Designing a minibinder against a SnoaL-like protein

A phenylalanine on a loop marks one edge of our site, which runs across helices, strands and loops of a SnoaL-like domain-containing protein from Clonostachys. Our binder has 75 residues and meets it with two helices, mainly the second. Nothing here is measured: every structure and every effect on binding is a model's prediction.

Target: MSGLRDQLLQTANDVIARVNSITSAEVWKIGRTADATHTIFPSSLGIPPSMDNDTLGKILFDVVEKTPNWAVRQMDGATPIIDVEQRLIVLRLFASGDTEFGPFNMQYILNLKTTDDGKLVKESWEFLDSHQSLKTSGRA

Starting binder: SKLTKEEKEEEKEELREAFMEKYDDLMEELREAMKEADGGDEEAKEEVEELLAQLFILIAWYFSALAAIEAEPDQ

Predicted complex (target, then binder):
């Protein structure tokens, strides 16, 4: 029985709980190494590559503040995918809320790479539903 | 409510136009703020963070709204 797998599962569940409890920019930093990075794909969205904890923490808090009823949940039947040897966790999630433009409900994939003991996230990245149609419309 | 195929395409085009207007404006502001932040302007760095939050919200809304139109039952 792998104690490391149990730790990775705990880390995964803690991340899901934290993104549902963003009460300040500092919450994002909990459970991450100080030099951890986060990247939002695809790069065609125009979002800068690789952001540090302070930058993403402020962005996420501002998103949550501007998004009444913000919630994140696992997709139905989509428990965390864990690769123990690579310290990799893949979360298949829904994010939802209300915005000034209207409501949203968006699927995304959040990937976490942890320290060797599985306790802290040292790198994360996510894939959002892309708007590939922007490339073909002639707008950039 | 139920939509014809033609009505779905019209709604998607209207959604795309609304999105692109806002997206182009945000991207223009973001590019200017990023240039100033690269130059060391701390106020511009805060503006970049604000604009990125707005951009994320806009993108999340657009693709969710597009998916909702696609999911409408055909007539």
């Amino acid at each position: 029985m792998s104690g490391l797998r149990d730790q990775l599962l705990q880390t995964a569940n803690d991340v899901i709980a934290r993104v549902n409890s963003i009460t300040s920019a500092e919450v994002w930093k909990i459970g991450r190494t100080a030099d951890a990075t986060h990247t939002i794909f695809p790069s065609s969205l125009g979002i800068p590559p690789s952001m540090d904890n302070d930058t993403l923490g402020k962005i996420l808090f501002d998103v949550v503040e501007k998004t009444p009823n913000w919630a994140v949940r696992q997709m139905d039947g989509a428990t965390p995918i864990i690769d123990v040897e690579q310290r990799l966790i893949v979360l298949r999630l829904f994010a939802s809320g209300d915005t000034e433009f209207g409501p949203f409900n968006m699927q995304y994939i959040l990937n976490l790479k942890t320290t060797d003991d599985g306790k802290l996230v040292k790198e994360s990245w996510e894939f959002l539903d892309s708007h590939q149609s922007l490339k073909t419309s002639g707008r950039a | 409510s139920k939509l014809t195929k033609e009505e779905k395409e019209e709604e998607k085009e209207e959604l795309r136009e609304a999105f692109m207007e806002k997206y182009d404006d945000l991207m223009e502001e973001l590019r200017e703020a990023m240039k100033e932040a690269d130059g060391g302007d701390e106020e511009a760095k805060e503006e970049v963070e604000e604009l990125l939050a707005q951009l994320f919200i806009l993108i999340a809304w657009y693709f969710s709204a597009l998916a909702a139109i696609e999911a409408e039952p055909d007539q």

Each round mutates the running best, initially the starting binder. Residues not marked as the target's are the binder's.

Problem. What would you expect Tyr23His + Phe63Gln to do to binding?

Solution. Probably nothing. Position 23, in the first helix, trades contact with target Leu134 for a hydrogen bond to the backbone of target Leu45. Position 63, in the second, shifts from the target's Asp129 and Ser130 to its Met106 and Leu128. We keep neither mutation.

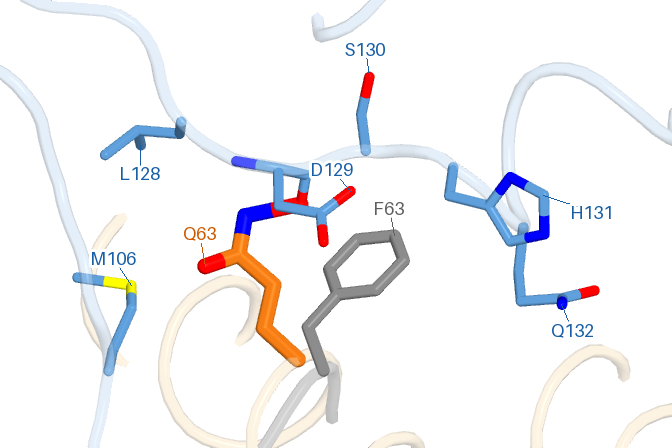
Phe63Gln near target Met106, Leu128, Asp129 and Ser130, with the old side chain gray, the new orange and target residues blue. In every panel, a dashed line is a polar contact in that particular model; the discussion ignores those that don't recur across predictions.

Problem. Would the Arg16Tyr + Met20Asp variant bind less well than the running best?

Solution. No, about as well, the model predicts. Arg16 only grazes target Ser137, whereas tyrosine lies against target Lys135 and hydrogen-bonds to target Arg139. Asp20 loses methionine's contact with that arginine, so gain and loss may cancel. Neither is kept.

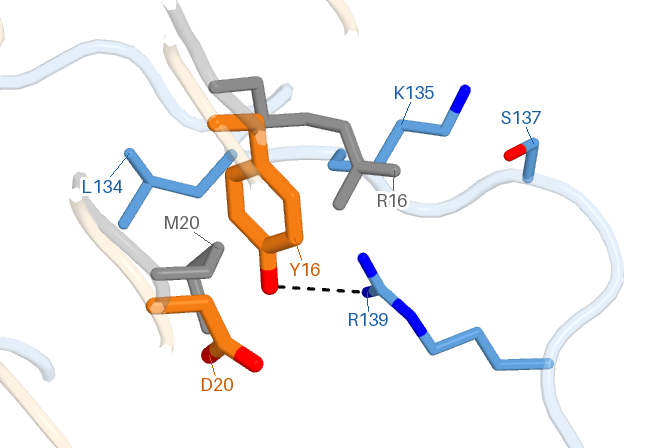
Arg16Tyr + Met20Asp near target Lys135, Ser137 and Arg139.

Problem. Were the binder to carry Asp24Glu + Glu50Met, how would it fare?

Solution. Likely on par with the running best, which stays. Position 24 loses its salt bridge to target Arg139, while Glu49 gains one to target Lys58, perhaps compensating. Position 50 hardly reaches target Asp62 with either side chain.

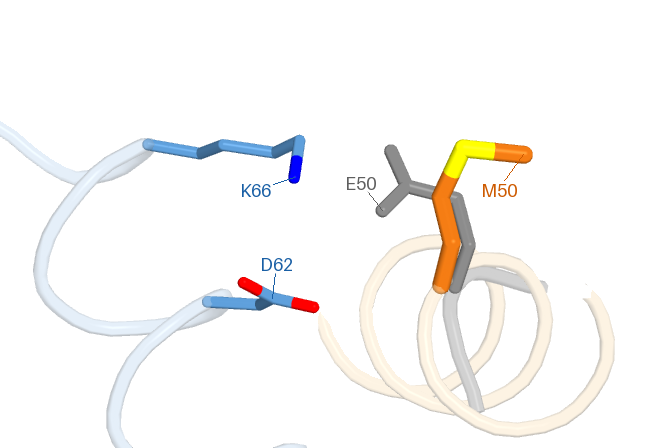
Glu50Met near target Asp62 and Lys66.

Problem. Tighter or looser binding after Asp24Lys + Leu52Trp + Trp61Val?

Solution. Looser, by prediction, with no reliable placement, so we discard it. Lysine puts a positive charge where Asp24 pairs with target Arg139. Tryptophan may crowd Leu52's place among target Ile47, Pro48 and Ile59. Valine removes the ring that covers target Phe101 and Gly102, where Trp61 also bonds to the backbone. Any could be responsible.

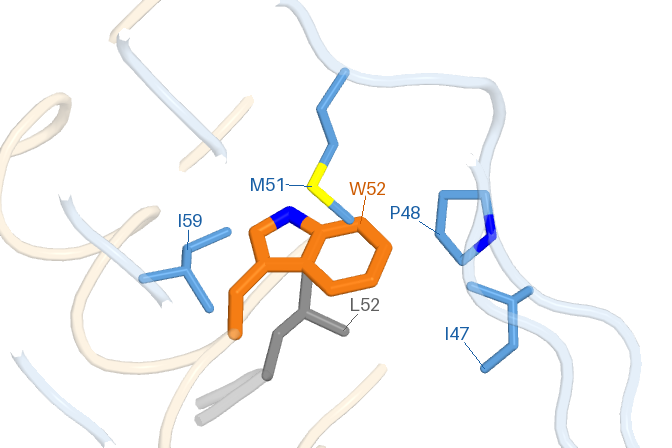
Leu52Trp near target Ile47, Pro48 and Ile59.

Problem. Does the Glu49Asp + Ser64Ala variant lose or gain affinity?

Solution. It loses predicted affinity and is dropped, its position uncertain. Glu49 lies along target Lys58 and Ile59, which the shorter aspartate may not reach. Ser64 sits against target Phe104 and hydrogen-bonds to the backbone of target Asn105, and alanine has no hydroxyl to offer there.

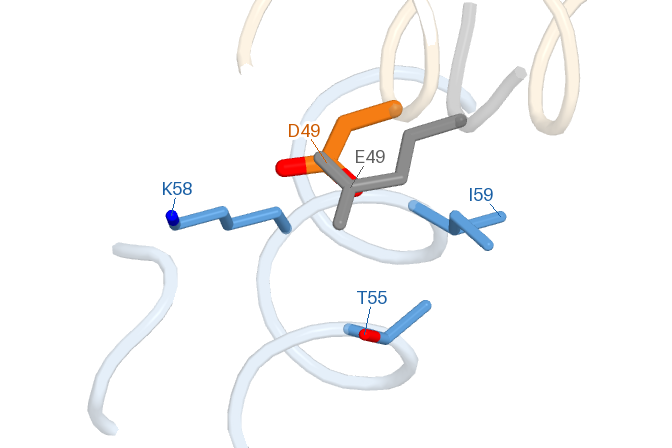
Glu49Asp near target Lys58 and Ile59.

Problem. Would Ala53Ile + Leu55Val + Tyr62Phe help or hurt the interaction?

Solution. Hurt, says the model, which cannot dock it convincingly. Leu55 only brushes target Leu45 and Ile47, as Tyr62 does target Ser133. Ala53 sits directly against target Asp62, so bulk there is a plausible but unproven culprit. We keep none.

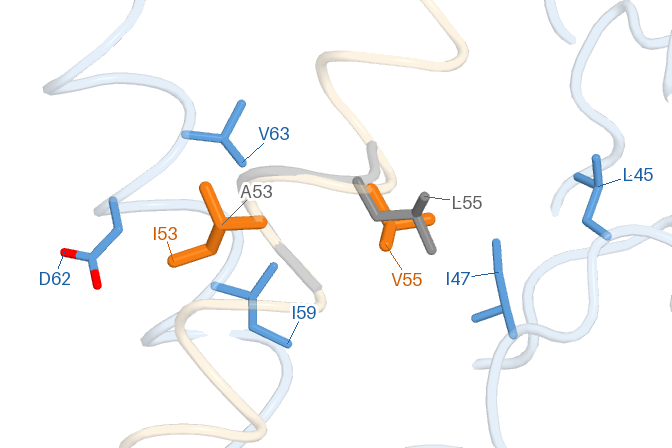
Ala53Ile + Leu55Val near target Leu45, Ile47 and Asp62.

Problem. What should Glu49Asp + Leu52Tyr + Leu58Glu do to the strength of binding?

Solution. Probably weaken it, and the pose is doubtful, so we pass. Position 49 is shortened again, another large ring enters the patch by target Ile47 and Pro48, and a charge replaces the leucine against target Phe101. That aromatic surface presumably prefers a nonpolar neighbor.

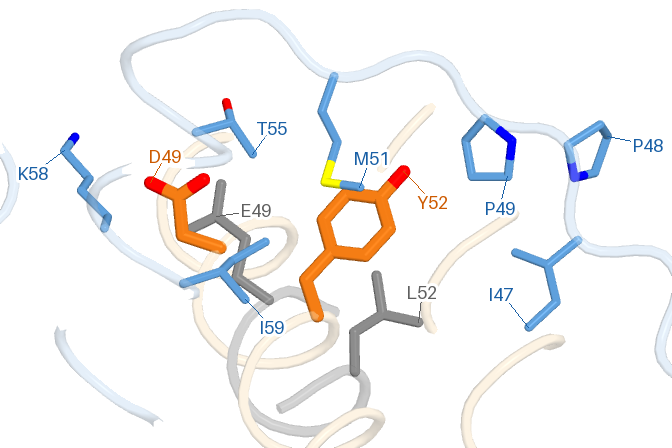
Leu52Tyr + Glu49Asp near target Ile47, Pro48, Lys58 and Ile59.

Problem. Would the Ile57Arg + Phe63Trp variant bind less well?

Solution. No, about as well in the prediction, and it is not kept. Ile57 touches target Val63, Lys66, Thr99 and Phe101. Arginine gives up the valine and forms salt bridges with target Asp62 and Glu100, but nears the positive target Lys66, which may offset them. Trp63 stays against target Asp129, exchanging the target's Ser130 for its His131.

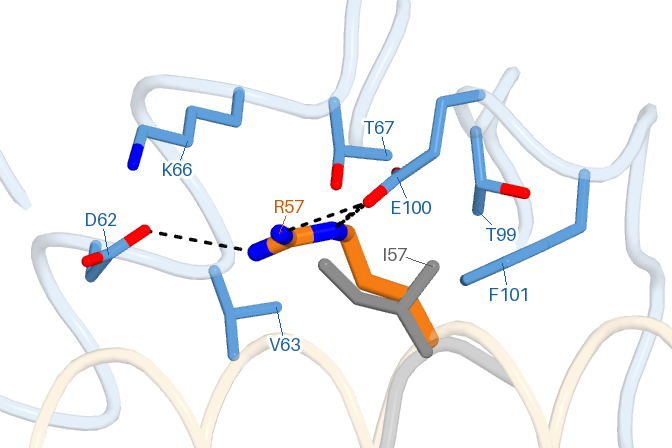
Ile57Arg near target Asp62, Val63, Lys66 and Glu100.

Problem. With Glu50Asp + Leu55Ile + Phe63Gln, how would the binder fare?

Solution. Likely better, and this becomes the running best. Asp50 forms a salt bridge with target Lys66, though it approaches the like-charged target Asp62. Ile55 makes no lasting contact, and Gln63 rests on target Asp129. The bridge is an attractive explanation, but nothing isolates it.

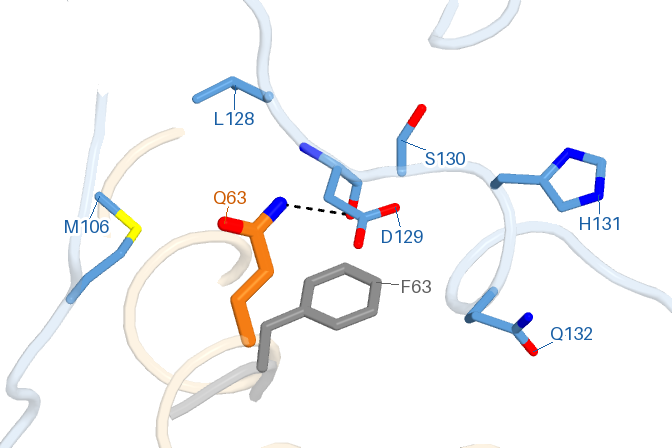
Phe63Gln near target Leu128, Asp129 and Ser130.

Problem. Tighter or looser after Met20Ile + Ile57Ser?

Solution. Far looser, as modelled, with no trustworthy pose, and we discard it. Met20 now merely skims target Ser133, while Ile57 lies among target Val63, Lys66 and Thr99. Small, polar serine probably leaves that space unfilled, whereas the long arginine could still occupy it.

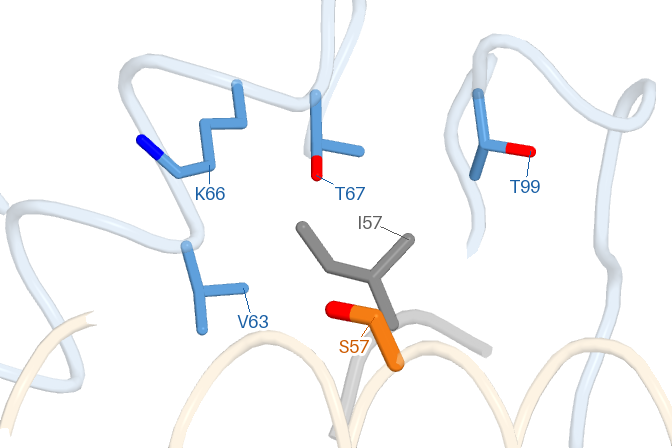
Ile57Ser, overlaid on the earlier design's pose, near target Val63, Lys66 and Thr99.

Problem. Is affinity lost or gained with Phe56Glu + Gln63Ala?

Solution. Much predicted affinity is lost, along with any clear placement, so neither stays. Phe56 lies against target Val63 and Leu128, and burying a carboxylate among such nonpolar side chains is usually costly. Alanine also removes the glutamine resting on target Asp129.

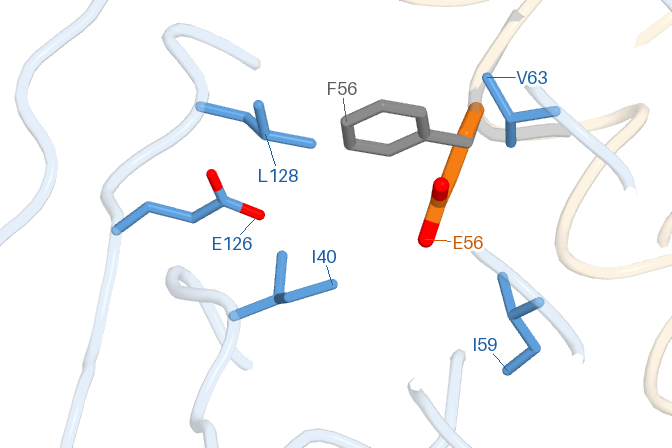
Phe56Glu, overlaid on the earlier design's pose, near target Ile40, Val63 and Leu128.

Problem. Would Phe19Trp + Asp50Gln + Ala60Tyr help or hurt?

Solution. They are predicted to hurt, the docking is unsure, and we drop them. Tryptophan enlarges the ring beside target Ser133, and glutamine removes the charge paired with target Lys66. Tyrosine brings a ring and a hydroxyl to Ala60's nonpolar neighbors, target Phe104 and Met106. We cannot apportion the loss.

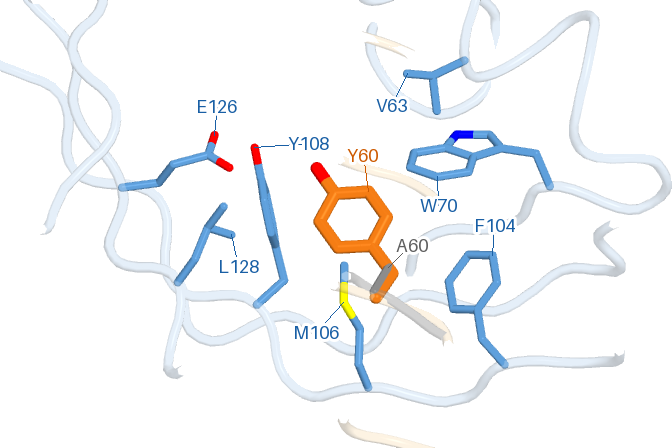
Ala60Tyr near target Trp70, Phe104 and Met106.

Problem. What do you expect from Ala53Leu + Ala60Val + Leu66Val?

Solution. Probably much weaker binding, with no settled pose, so the running best stands. Leu66 scarcely meets target Gln132, which points toward the alanines. Leucine may not fit at 53 against target Asp62 and Val63, and valine, branched next to the backbone, may sit awkwardly against target Phe104 and Met106.

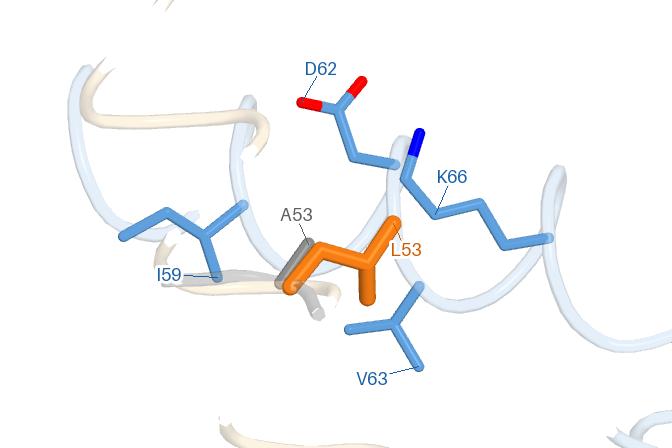
Ala53Leu, overlaid on the earlier design's pose, near target Asp62 and Val63.

Problem. Would the Phe56Ile + Ile57Leu variant bind less well than the running best?

Solution. No, it is predicted to bind better, and we carry both forward. Position 56 leaves target Val63 and Leu128 for target Ile40. Leu57 keeps isoleucine's partners and adds target Phe101. Both stay nonpolar, suggesting a gain from shape.

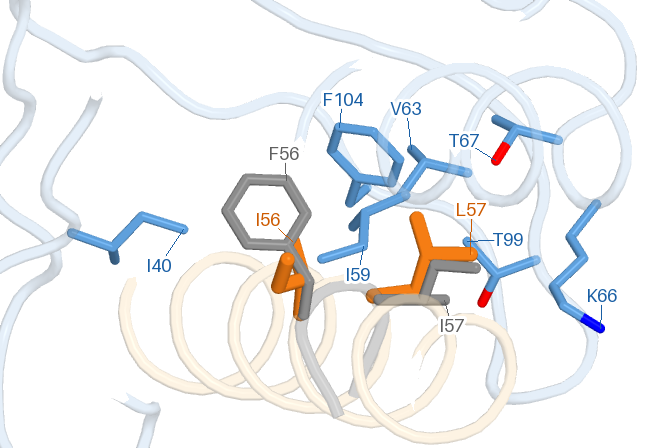
Ile57Leu + Phe56Ile near target Ile40, Val63, Lys66 and Thr99.

Problem. Were the binder to carry Met20Glu + Leu52Ile, how would it compare?

Solution. Likely better, so both are kept. Ile52 holds target Pro48 and Ile59 and adds target Ile47, which leucine has ceased to touch. Position 20 exchanges contact with target Leu134 for a faint one with target Lys135. Snugger packing at 52 may be the reason, though it is not tested alone.

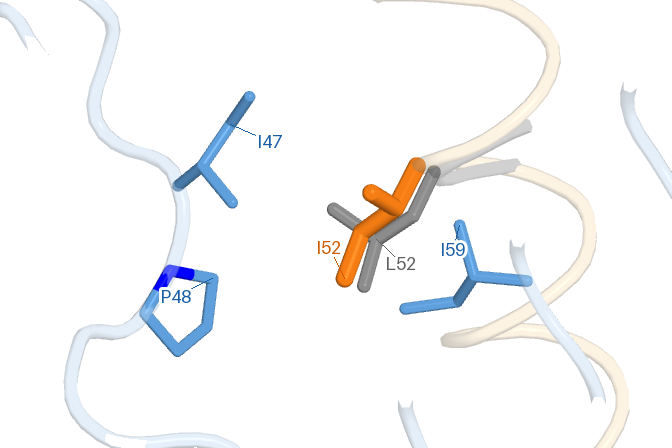
Leu52Ile near target Ile47, Pro48 and Ile59.

Problem. Tighter or looser after Ile52Leu + Ala53Val + Leu57Ile?

Solution. Far looser, the model predicts, unable to place it reliably, and we reject it. Positions 52 and 57 revert to residues that dock well in earlier designs, although that may undo recent gains. The newcomer is valine, again adding bulk at 53 against target Asp62 and Val63.

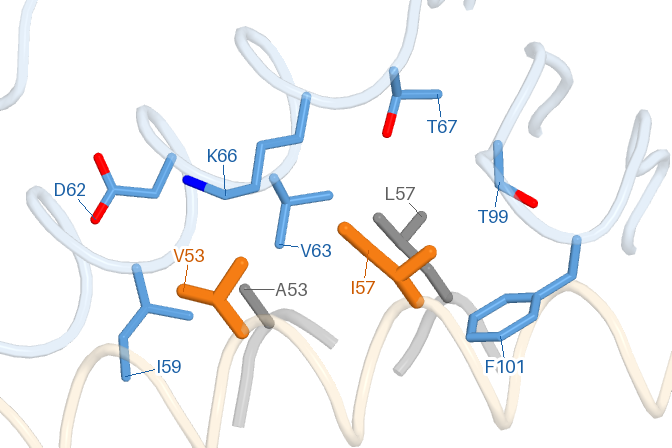
Leu57Ile + Ala53Val near target Asp62, Val63, Lys66 and Phe101.

Problem. Does Met27Ile + Gln54Arg + Ala60Phe lose or gain affinity?

Solution. It gains predicted affinity and becomes the running best. Phe60 keeps target Phe104 and Met106 and reaches target Trp70. Arg54 turns glancing contacts into packing against target Lys66 and a salt bridge with target Glu100. Position 27 loosens its touch on target Gly46. So a ring fits at 60, and the tyrosine variant may have suffered from its hydroxyl or its companion mutations.

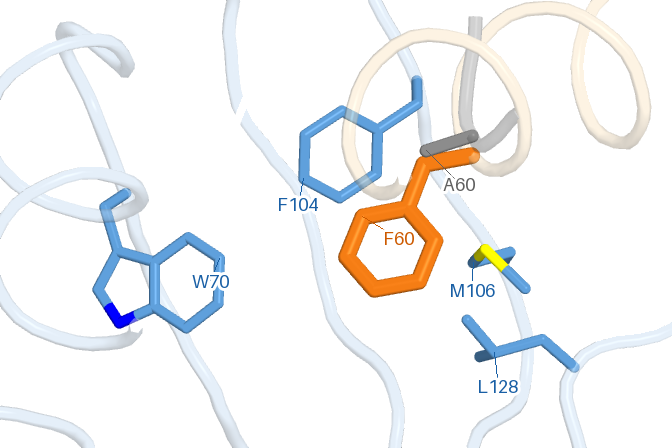
Ala60Phe near target Trp70, Phe104, Met106 and Leu128.

Problem. Would Ala53Asn + Arg54Val + Ser64Tyr help or hurt?

Solution. Hurt badly, by prediction, leaving the pose unresolved, so none is kept. Asparagine enlarges position 53 against target Asp62, Val63 and Lys66. Valine forfeits the bridge to target Glu100, and tyrosine is probably too long to preserve Ser64's bond to the backbone of target Asn105.

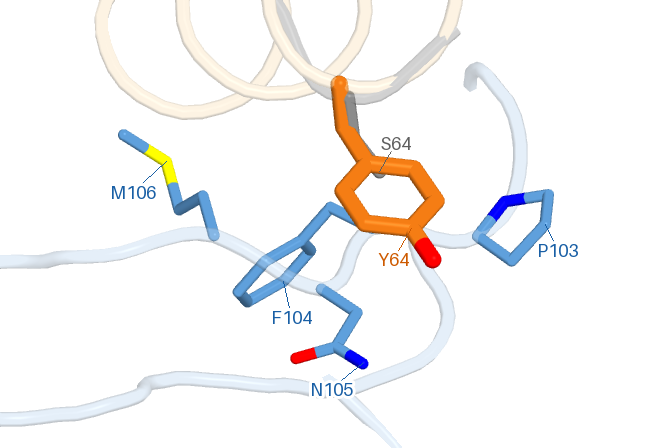
Ser64Tyr, overlaid on the earlier design's pose, near target Phe104 and Asn105.

The best design overall is the one completed by Met27Ile + Gln54Arg + Ala60Phe. It is predicted to bind far better than the start, with a confidently modelled interface.

Final binder: SKLTKEEKEEEKEELREAFEEKYDDLIEELREAMKEADGGDEEAKEEVEDLIARIILLIFWYQSALAAIEAEPDQ

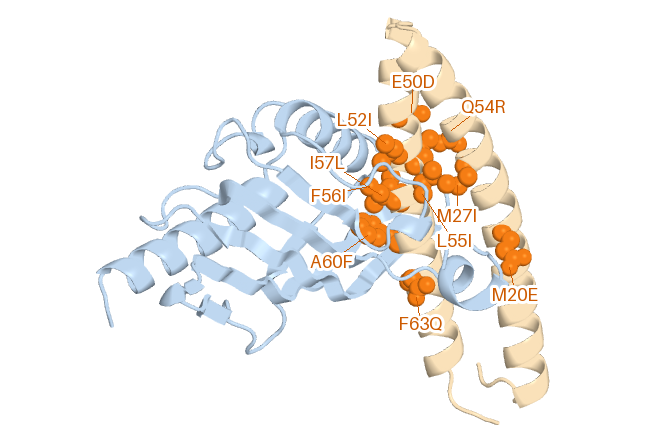
The final complex, with the target pale blue, the binder pale orange and side chains that differ from the start as orange spheres.

What does this target want? The predictions favor a nonpolar face on the second helix: Ile52 against target Ile47, Pro48 and Ile59, Leu57 against target Val63 and Phe101, and Phe60 against target Trp70, Phe104 and Met106. Leu58 and Trp61 cover target Phe101, and 56 stays nonpolar. Around this core they favor Asp50 paired with target Lys66, Arg54 paired with target Glu100, and backbone hydrogen bonds from Trp61, Gln63 and Ser64 to target Phe101, Asp129 and Asn105 respectively. First-helix positions 16, 20 and 23 appear more forgiving.

The predictions disfavor enlarging Ala53, large rings at 52, negative charges at 56 or 58, serine at 57, shortening Glu49, and replacing Trp61 or Ser64. Since mutations always come in groups here, each of these preferences is an inference.